# Side-chain choices in a minibinder against a bacterial Hsp90 ATPase activator homologue

The target is a bacterial Activator of Hsp90 ATPase homologue 1/2-like C-terminal domain-containing protein.

Target sequence: MPDHPDHTFQATRHIAAPPAQVFAALTDPARLARWWGPNGFTNEVSLCEMRPGGRWVFVMHGPDGRAYPNENVFETLTPPQADHPDQPAQFVVRHVGAPLFRLHLTLHADGAGTRVEWAQVFDSAEVAAQLAALVVPANAQNLNRLSAEVLGAAPP

Starting minibinder sequence: MYNALIQLDNGKHFKEKIDADTPEEAEVKLLKYLRENPKFKGENVYYFIKDGPEVKIQGFLHR

This is the structural model for those sequences.
């Protein structure tokens, strides 16, 4: 768990699919591009190097027609391990444009499903506070889109 | 009265108060300020126009 609660936004979600299926939705570049972002956002990806240290570069297109360049680095890509089911999978992305944050997704086996922990850790507590009203609902929407992608439902 | 949060790639951020009647007017004023201020020359600028805690407009300017 992150140590900075004043600049961290946390959420959890149970997804009725094994961790390997959830992790596949995080690490297949075409799938990642489909669910990433809040409702109404789409992603135009120019580079996705799906490996630790790899770059992930795209433009988000909002429902308002505006474009938002994004550059990220995949920092951690730890798949679920069938021989160690008590060790969670981890997916960590460093946002290297503004706002500066790390997104941590941790996948715990939870019966036949997965408990997803979402922790978005901002570099600045002030920026986090200034953006909380935007970010908190956006993160909930993003988790809904992940769940829909994993379970094969149409995204909202 | 609107508040702008302005951010650069390196994490530096600024707050500005903008006297405007609508968030769209506030954005026009902010963009003029960003284009004219030498400290933003050559920068990727990420901005938010806020009414209290609520983000009304978010945008991006490569200066």
């Amino acid at each position: 768990m992150p140590d900075h609660p004043d600049h961290t936004f946390q959420a959890t979600r149970h997804i009725a699919a094994p961790p390997a299926q959830v992790f596949a939705a995080l690490t297949d570049p075409a799938r990642l591009a489909r669910w990433w972002g809040p409702n109404g956002f789409t992603n135009e990806v120019s580079l996705c190097e799906m490996r630790p240290g790899g770059r992930w570069v795209f433009v988000m297109h909002g429902p308002d027609g505006r474009a938002y360049p994004n550059e990220n680095v995949f920092e951690t890509l730890t798949p679920p391990q069938a021989d160690h089911p008590d060790q969670p999978a981890q997916f960590v992305v460093r946002h290297v444009g503004a706002p500066l944050f790390r997104l941590h997704l941790t996948l715990h086996a939870d019966g036949a499903g997965t408990r997803v922990e979402w922790a978005q850790v901002f570099d600045s507590a002030e920026v986090a506070a200034q953006l909380a009203a935007l970010v908190v609902p956006a993160n909930a929407q993003n988790l809904n889109r992940l769940s829909a992608e994993v379970l094969g439902a149409a995204p909202p | 009265m609107y508040n702008a949060l302005i951010q650069l790639d390196n994490g530096k951020h600024f707050k500005e108060k903008i006297d405007a009647d609508t968030p769209e007017e506030a954005e026009v004023k902010l963009l003029k300020y960003l284009r004219e201020n030498p400290k933003f020359k050559g920068e990727n600028v990420y901005y938010f126009i806020k009414d209290g805690p609520e983000v009304k407009i978010q945008g991006f300017l490569h200066r």

All structures and effects on binding here are computed rather than measured, and they may be mistaken.

## The binder's sheet

Round 1 makes Y46T in binder strand 3, and the modelled interface improves greatly. Tyr46 rests against Ala98 in a target loop, whereas the smaller threonine hardly reaches it. Since less contact does better, the aromatic ring may fit awkwardly beside this loop. Y46T is carried forward in the running best.

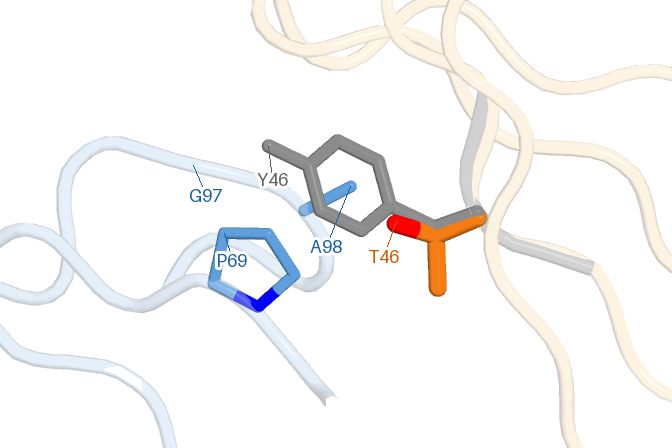
Y46T beside target Pro69, Gly97 and Ala98, with the old side chain gray, the new one orange and target residues blue. Throughout, dashed lines are the polar contacts of just the one model drawn; the discussion ignores those that don't recur across predictions.

In round 2, Q58F in strand 4 is predicted to bind far worse. In the running best, Gln58 makes backbone hydrogen bonds to target Arg66 and Tyr68 and lies against Tyr68. The variant cannot be placed reliably on the target, so its contacts are unknown. A rigid ring may disturb this backbone pairing, and Gln58 stays.

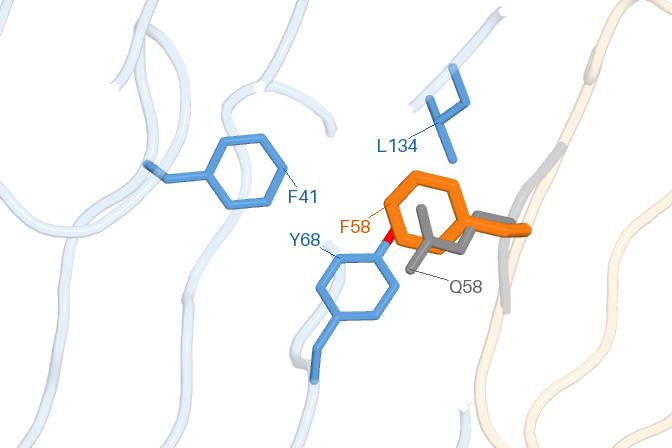
Q58F laid onto the earlier design's pose, with target Phe41, Tyr68 and Leu134.

Round 3 tries L5Y in strand 1, and predicted binding is much weaker. Leu5 nestles against Gln130 and Leu131 on a target helix, while the tyrosine variant has no trustworthy bound arrangement. The larger, more polar side chain probably crowds that helix. Leu5 is retained.

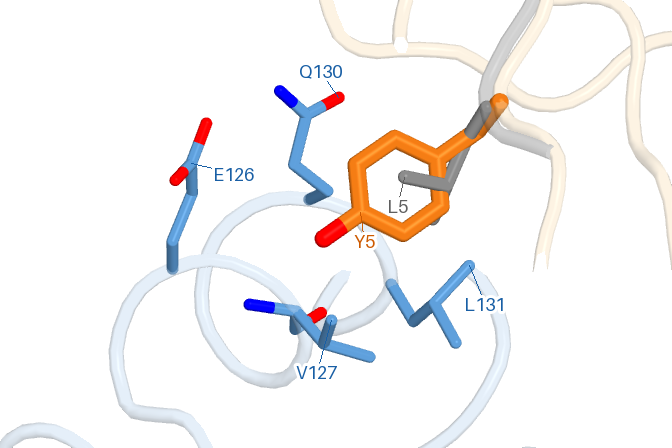
L5Y superimposed on the earlier design's pose, with target Glu126, Val127, Gln130 and Leu131.

Q58M, in round 4, is predicted to be neutral. Methionine keeps the packing and backbone hydrogen bond with target Tyr68, though not the bond to Arg66. It is unbranched and flexible like glutamine, which suggests that shape matters more here than the side-chain amide. The running best is unchanged.

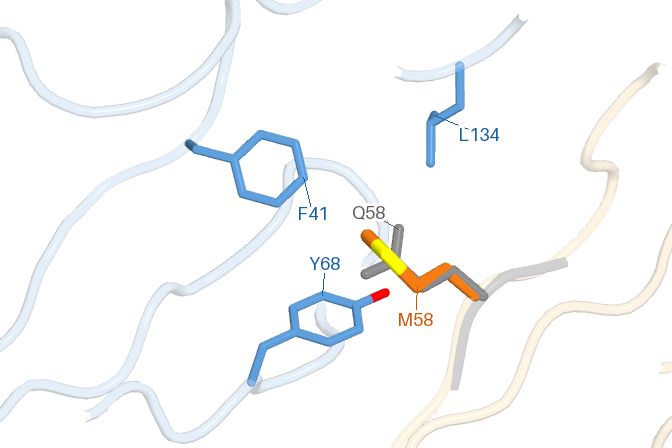
Q58M near target Phe41, Tyr68 and Leu134.

## Polar positions on strands 2 and 4

With H13M in strand 2, round 5, the modelled interface deteriorates sharply. His13 hydrogen-bonds to target Glu126 and leans on Val127. Methionine touches Glu126 but cannot donate a hydrogen bond to its carboxylate, a likely source of the penalty. Binder Gln58 also loses its backbone bond to target Arg66. His13 stays.

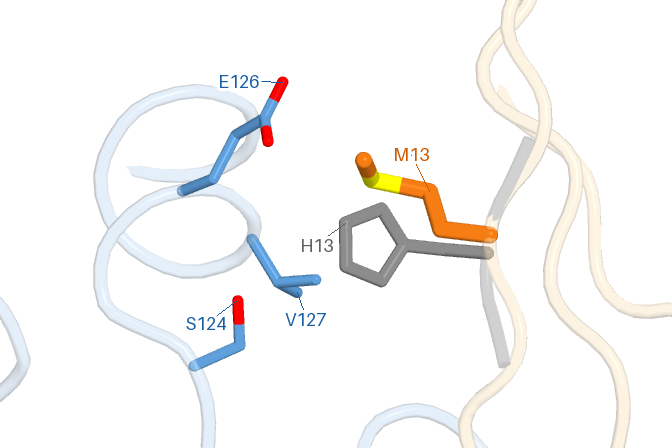
H13M with target Ser124, Glu126 and Val127.

Round 6 introduces E54K in strand 4, which is computed to be unfavorable. Neither side chain makes a lasting contact with the target, so contacts do not explain the result. The charge reversal might act at longer range or within the binder itself. Glu54 is kept.

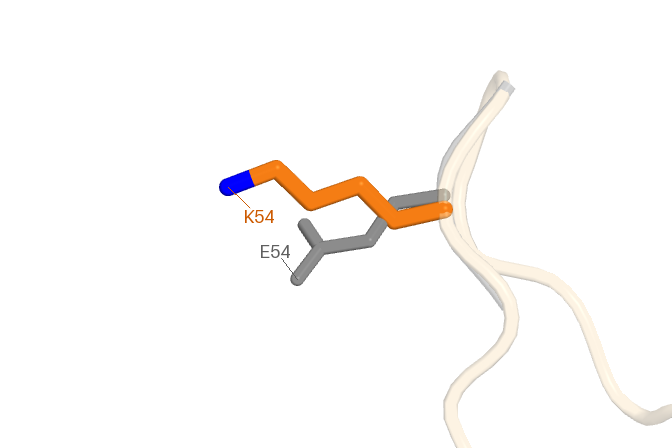
E54K, with no target residue close enough to be drawn.

## Packing along strands 3 and 4

Round 7 tests Q58Y, and predicted binding is weaker. Tyrosine preserves the packing and backbone bond with target Tyr68 but lacks the bond to Arg66. Methionine lacks that bond too, at no evident cost, so ring bulk is the more plausible problem, as with phenylalanine. Gln58 remains.

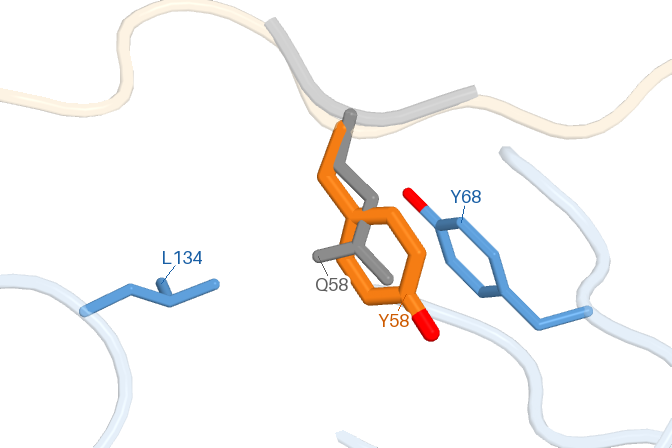
Q58Y beside target Tyr68 and Leu134.

F48M in strand 3, the substitution of round 8, is predicted to be strongly deleterious. Phe48 covers Leu131 and Leu134, a hydrophobic patch on the target. With methionine, the model finds no dependable placement for the binder. A flexible chain presumably cannot replace the broad, flat surface of the ring, and Phe48 is retained.

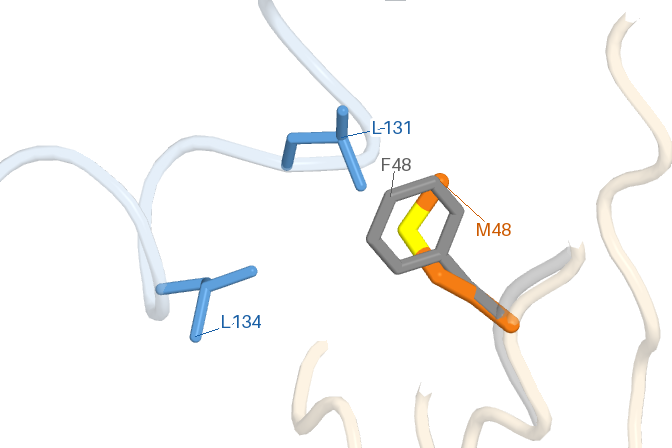
F48M overlaid on the earlier design's pose, with target Leu131 and Leu134.

In round 9, T46W is predicted to bind worse. Thr46 only grazes target Ala98, while tryptophan presses against both Gly97 and Ala98. Extra contact is therefore no guarantee of a better design. Together with round 1, this suggests that large aromatic groups suit this loop poorly. Thr46 stays.

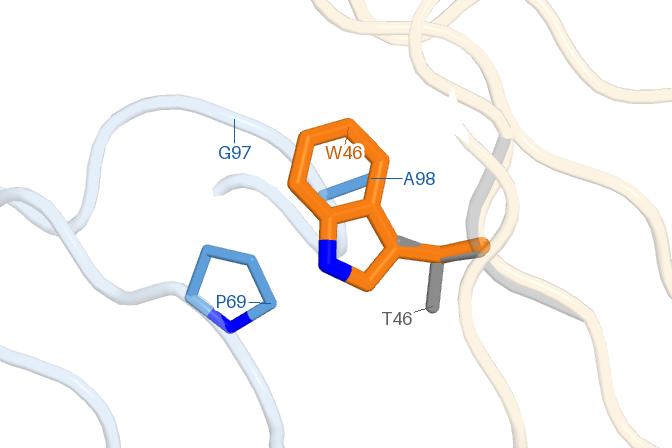
T46W next to target Pro69, Gly97 and Ala98.

## Between the target's loop and helix

Round 10 makes Q7L in strand 1, and predicted binding is much stronger. Leucine meets the same target residues as glutamine: Ala98, Pro99 and Val127. All are nonpolar, so leucine probably avoids the cost of burying an amide among side chains that cannot hydrogen-bond to it. Binder Asp9 also gains a hydrogen bond to the backbone of target Ala98, which may contribute. The running best becomes Y46T/Q7L.

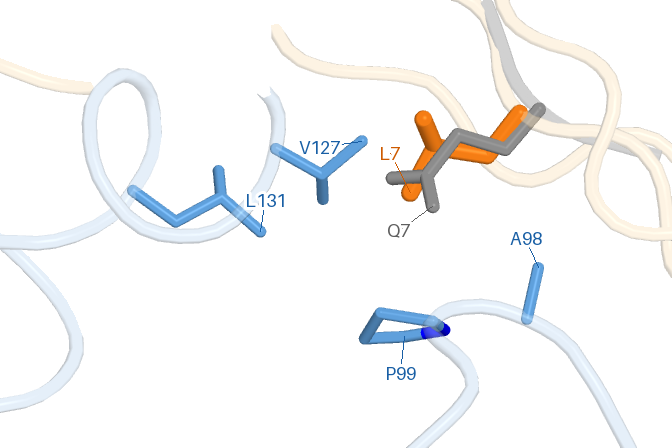
Q7L among target Ala98, Pro99, Val127 and Leu131.

The modelled interface deteriorates with F48I in round 11. Phenylalanine spans target Leu131 and Leu134, but isoleucine reaches only Leu131. Binder Gln58 picks up contact with target Leu134, while binder Leu7 loses target Ala98. As with methionine, being hydrophobic seems insufficient without the ring's shape, and Phe48 is kept.

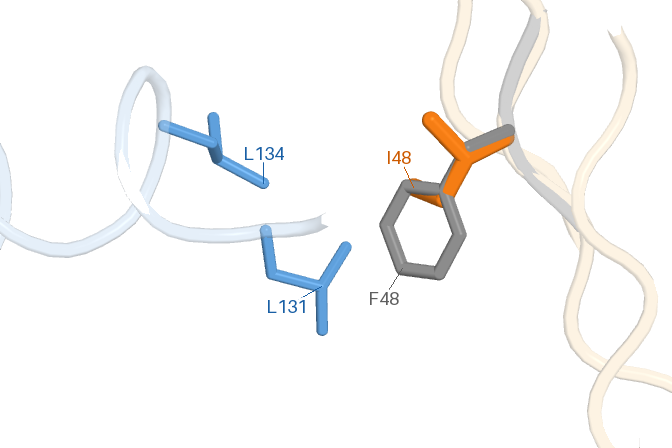
F48I facing target Leu131 and Leu134.

## The salt bridges

Round 12 brings K15Q in strand 2, leaving predicted binding about the same. The salt bridge from Lys15 to target Glu126 becomes a hydrogen bond from glutamine. A neutral donor apparently serves this carboxylate about as well as a positive charge does. The running best keeps Lys15.

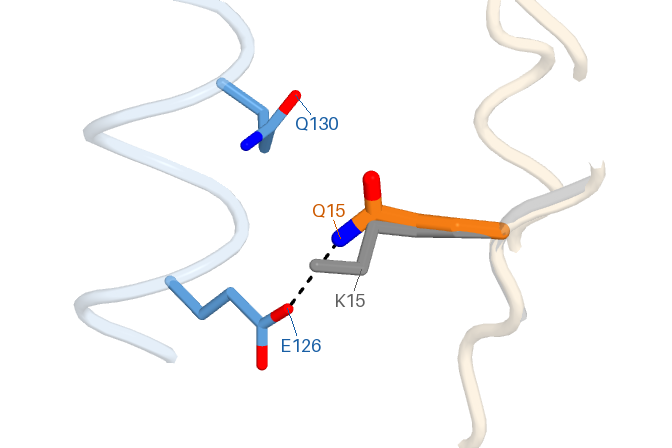
K15Q with target Glu126 and Gln130.

In round 13, E27W in binder helix 1 is predicted to be deleterious. Glu27 forms a salt bridge with target Arg66, whereas tryptophan simply lies against it. Binder Gln58 also loses its backbone bond to that arginine. Packing seems a poor exchange for charge pairing here, and Glu27 stays.

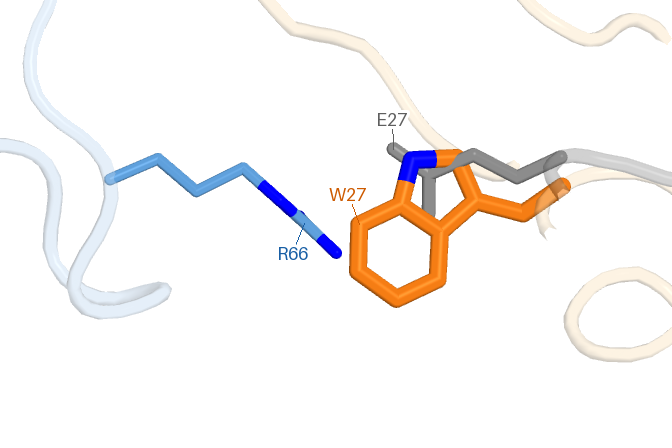
E27W beside target Arg66.

## Facing the target's strand and loop

T46K, in round 14, is predicted to be neutral. In the running best, Thr46 now hydrogen-bonds to the backbone of target Ala98. Lysine gives up that bond and reaches target Tyr68 instead. Its flexibility may let it find room where tyrosine and tryptophan fit badly. Thr46 is retained.

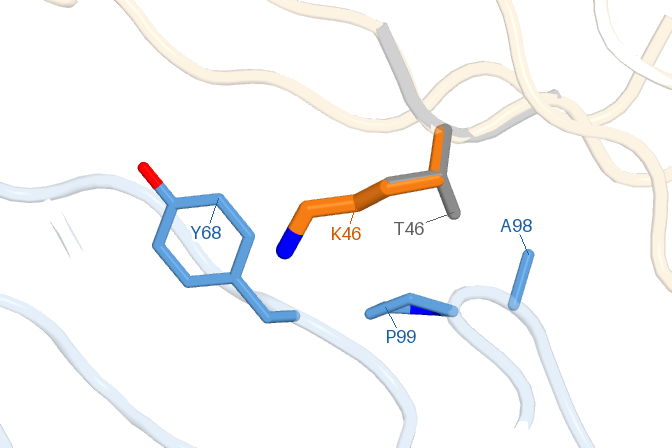
T46K near target Tyr68, Ala98 and Pro99.

Round 15 tries I57L in strand 4, and the modelled interface is essentially as good as before. Either isomer merely brushes target Arg66, consistent with a peripheral role. Elsewhere, binder Lys50 trades a hydrogen bond to target Gln130 for packing against it. The substitution is not carried forward.

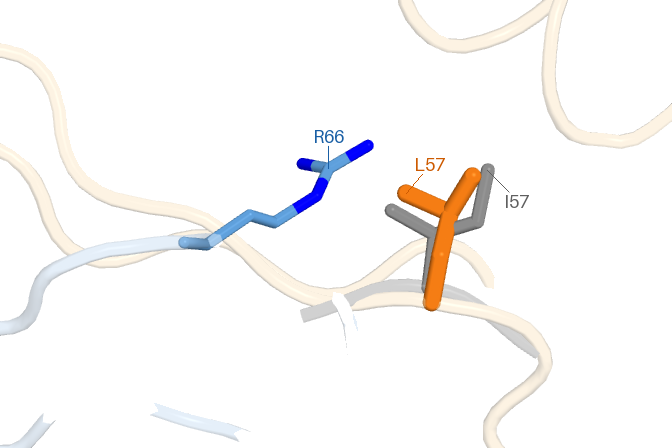
I57L next to target Arg66.

In round 16, L7E is computed to be unfavorable. Glutamate still contacts target Ala98 and Val127 but exchanges Pro99 for Leu100. Binder Thr46 and Phe48 gain packing against target Ala98 and Pro99, respectively, while binder Gln58 loses its backbone bond to target Arg66. Burying a charge in these nonpolar surroundings is probably costly, echoing the preference for leucine over glutamine. Leu7 stays.

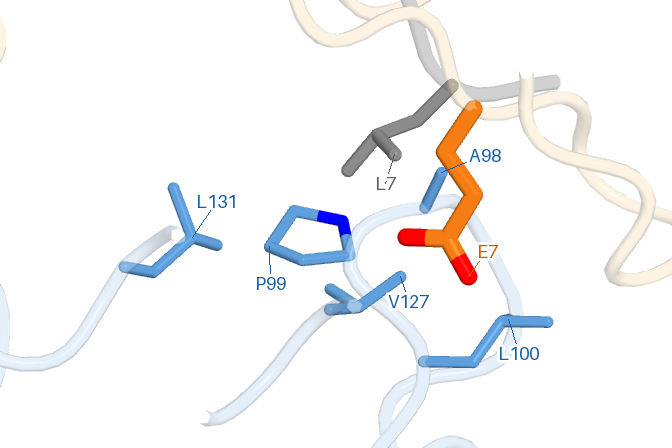
L7E among target Ala98, Pro99, Leu100, Val127 and Leu131.

## The whole interface

The best design overall is Y46T/Q7L. It is predicted to bind far better than the starting design, and its interface is modelled with confidence.

Its sequence: MYNALILLDNGKHFKEKIDADTPEEAEVKLLKYLRENPKFKGENVTYFIKDGPEVKIQGFLHR

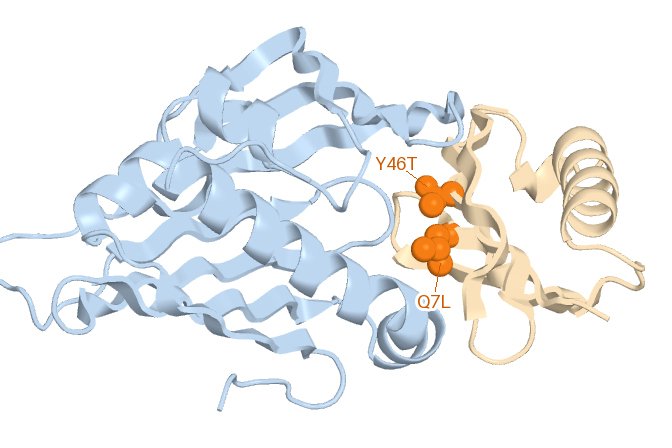
The complex, with the target pale blue, the binder pale orange and the Y46T/Q7L side chains as orange spheres.

The predictions favor a binder with a closely fitted hydrophobic center. Binder Leu7 sits against target Ala98, Pro99 and Val127, Leu5 against target Gln130 and Leu131, and the Phe48 ring across target Leu131 and Leu134. Binder Val55 and Phe60 extend the packing to target Leu134 and Pro69, although neither position is varied here.

Around this center, they favor matched polar partners. Target Glu126 is served by hydrogen-bond donors: histidine at binder position 13, and lysine or glutamine at 15. Target Arg66 is served by glutamate at binder position 27. Binder position 46 takes threonine or lysine, and position 58 takes glutamine or methionine, with a backbone hydrogen bond to target Tyr68.

In the binder, the predictions argue against aromatic rings at 5, 46 and 58, polar or charged side chains at 7, aliphatic replacements at 48, nonpolar replacements at 13 and 27, and lysine at 54.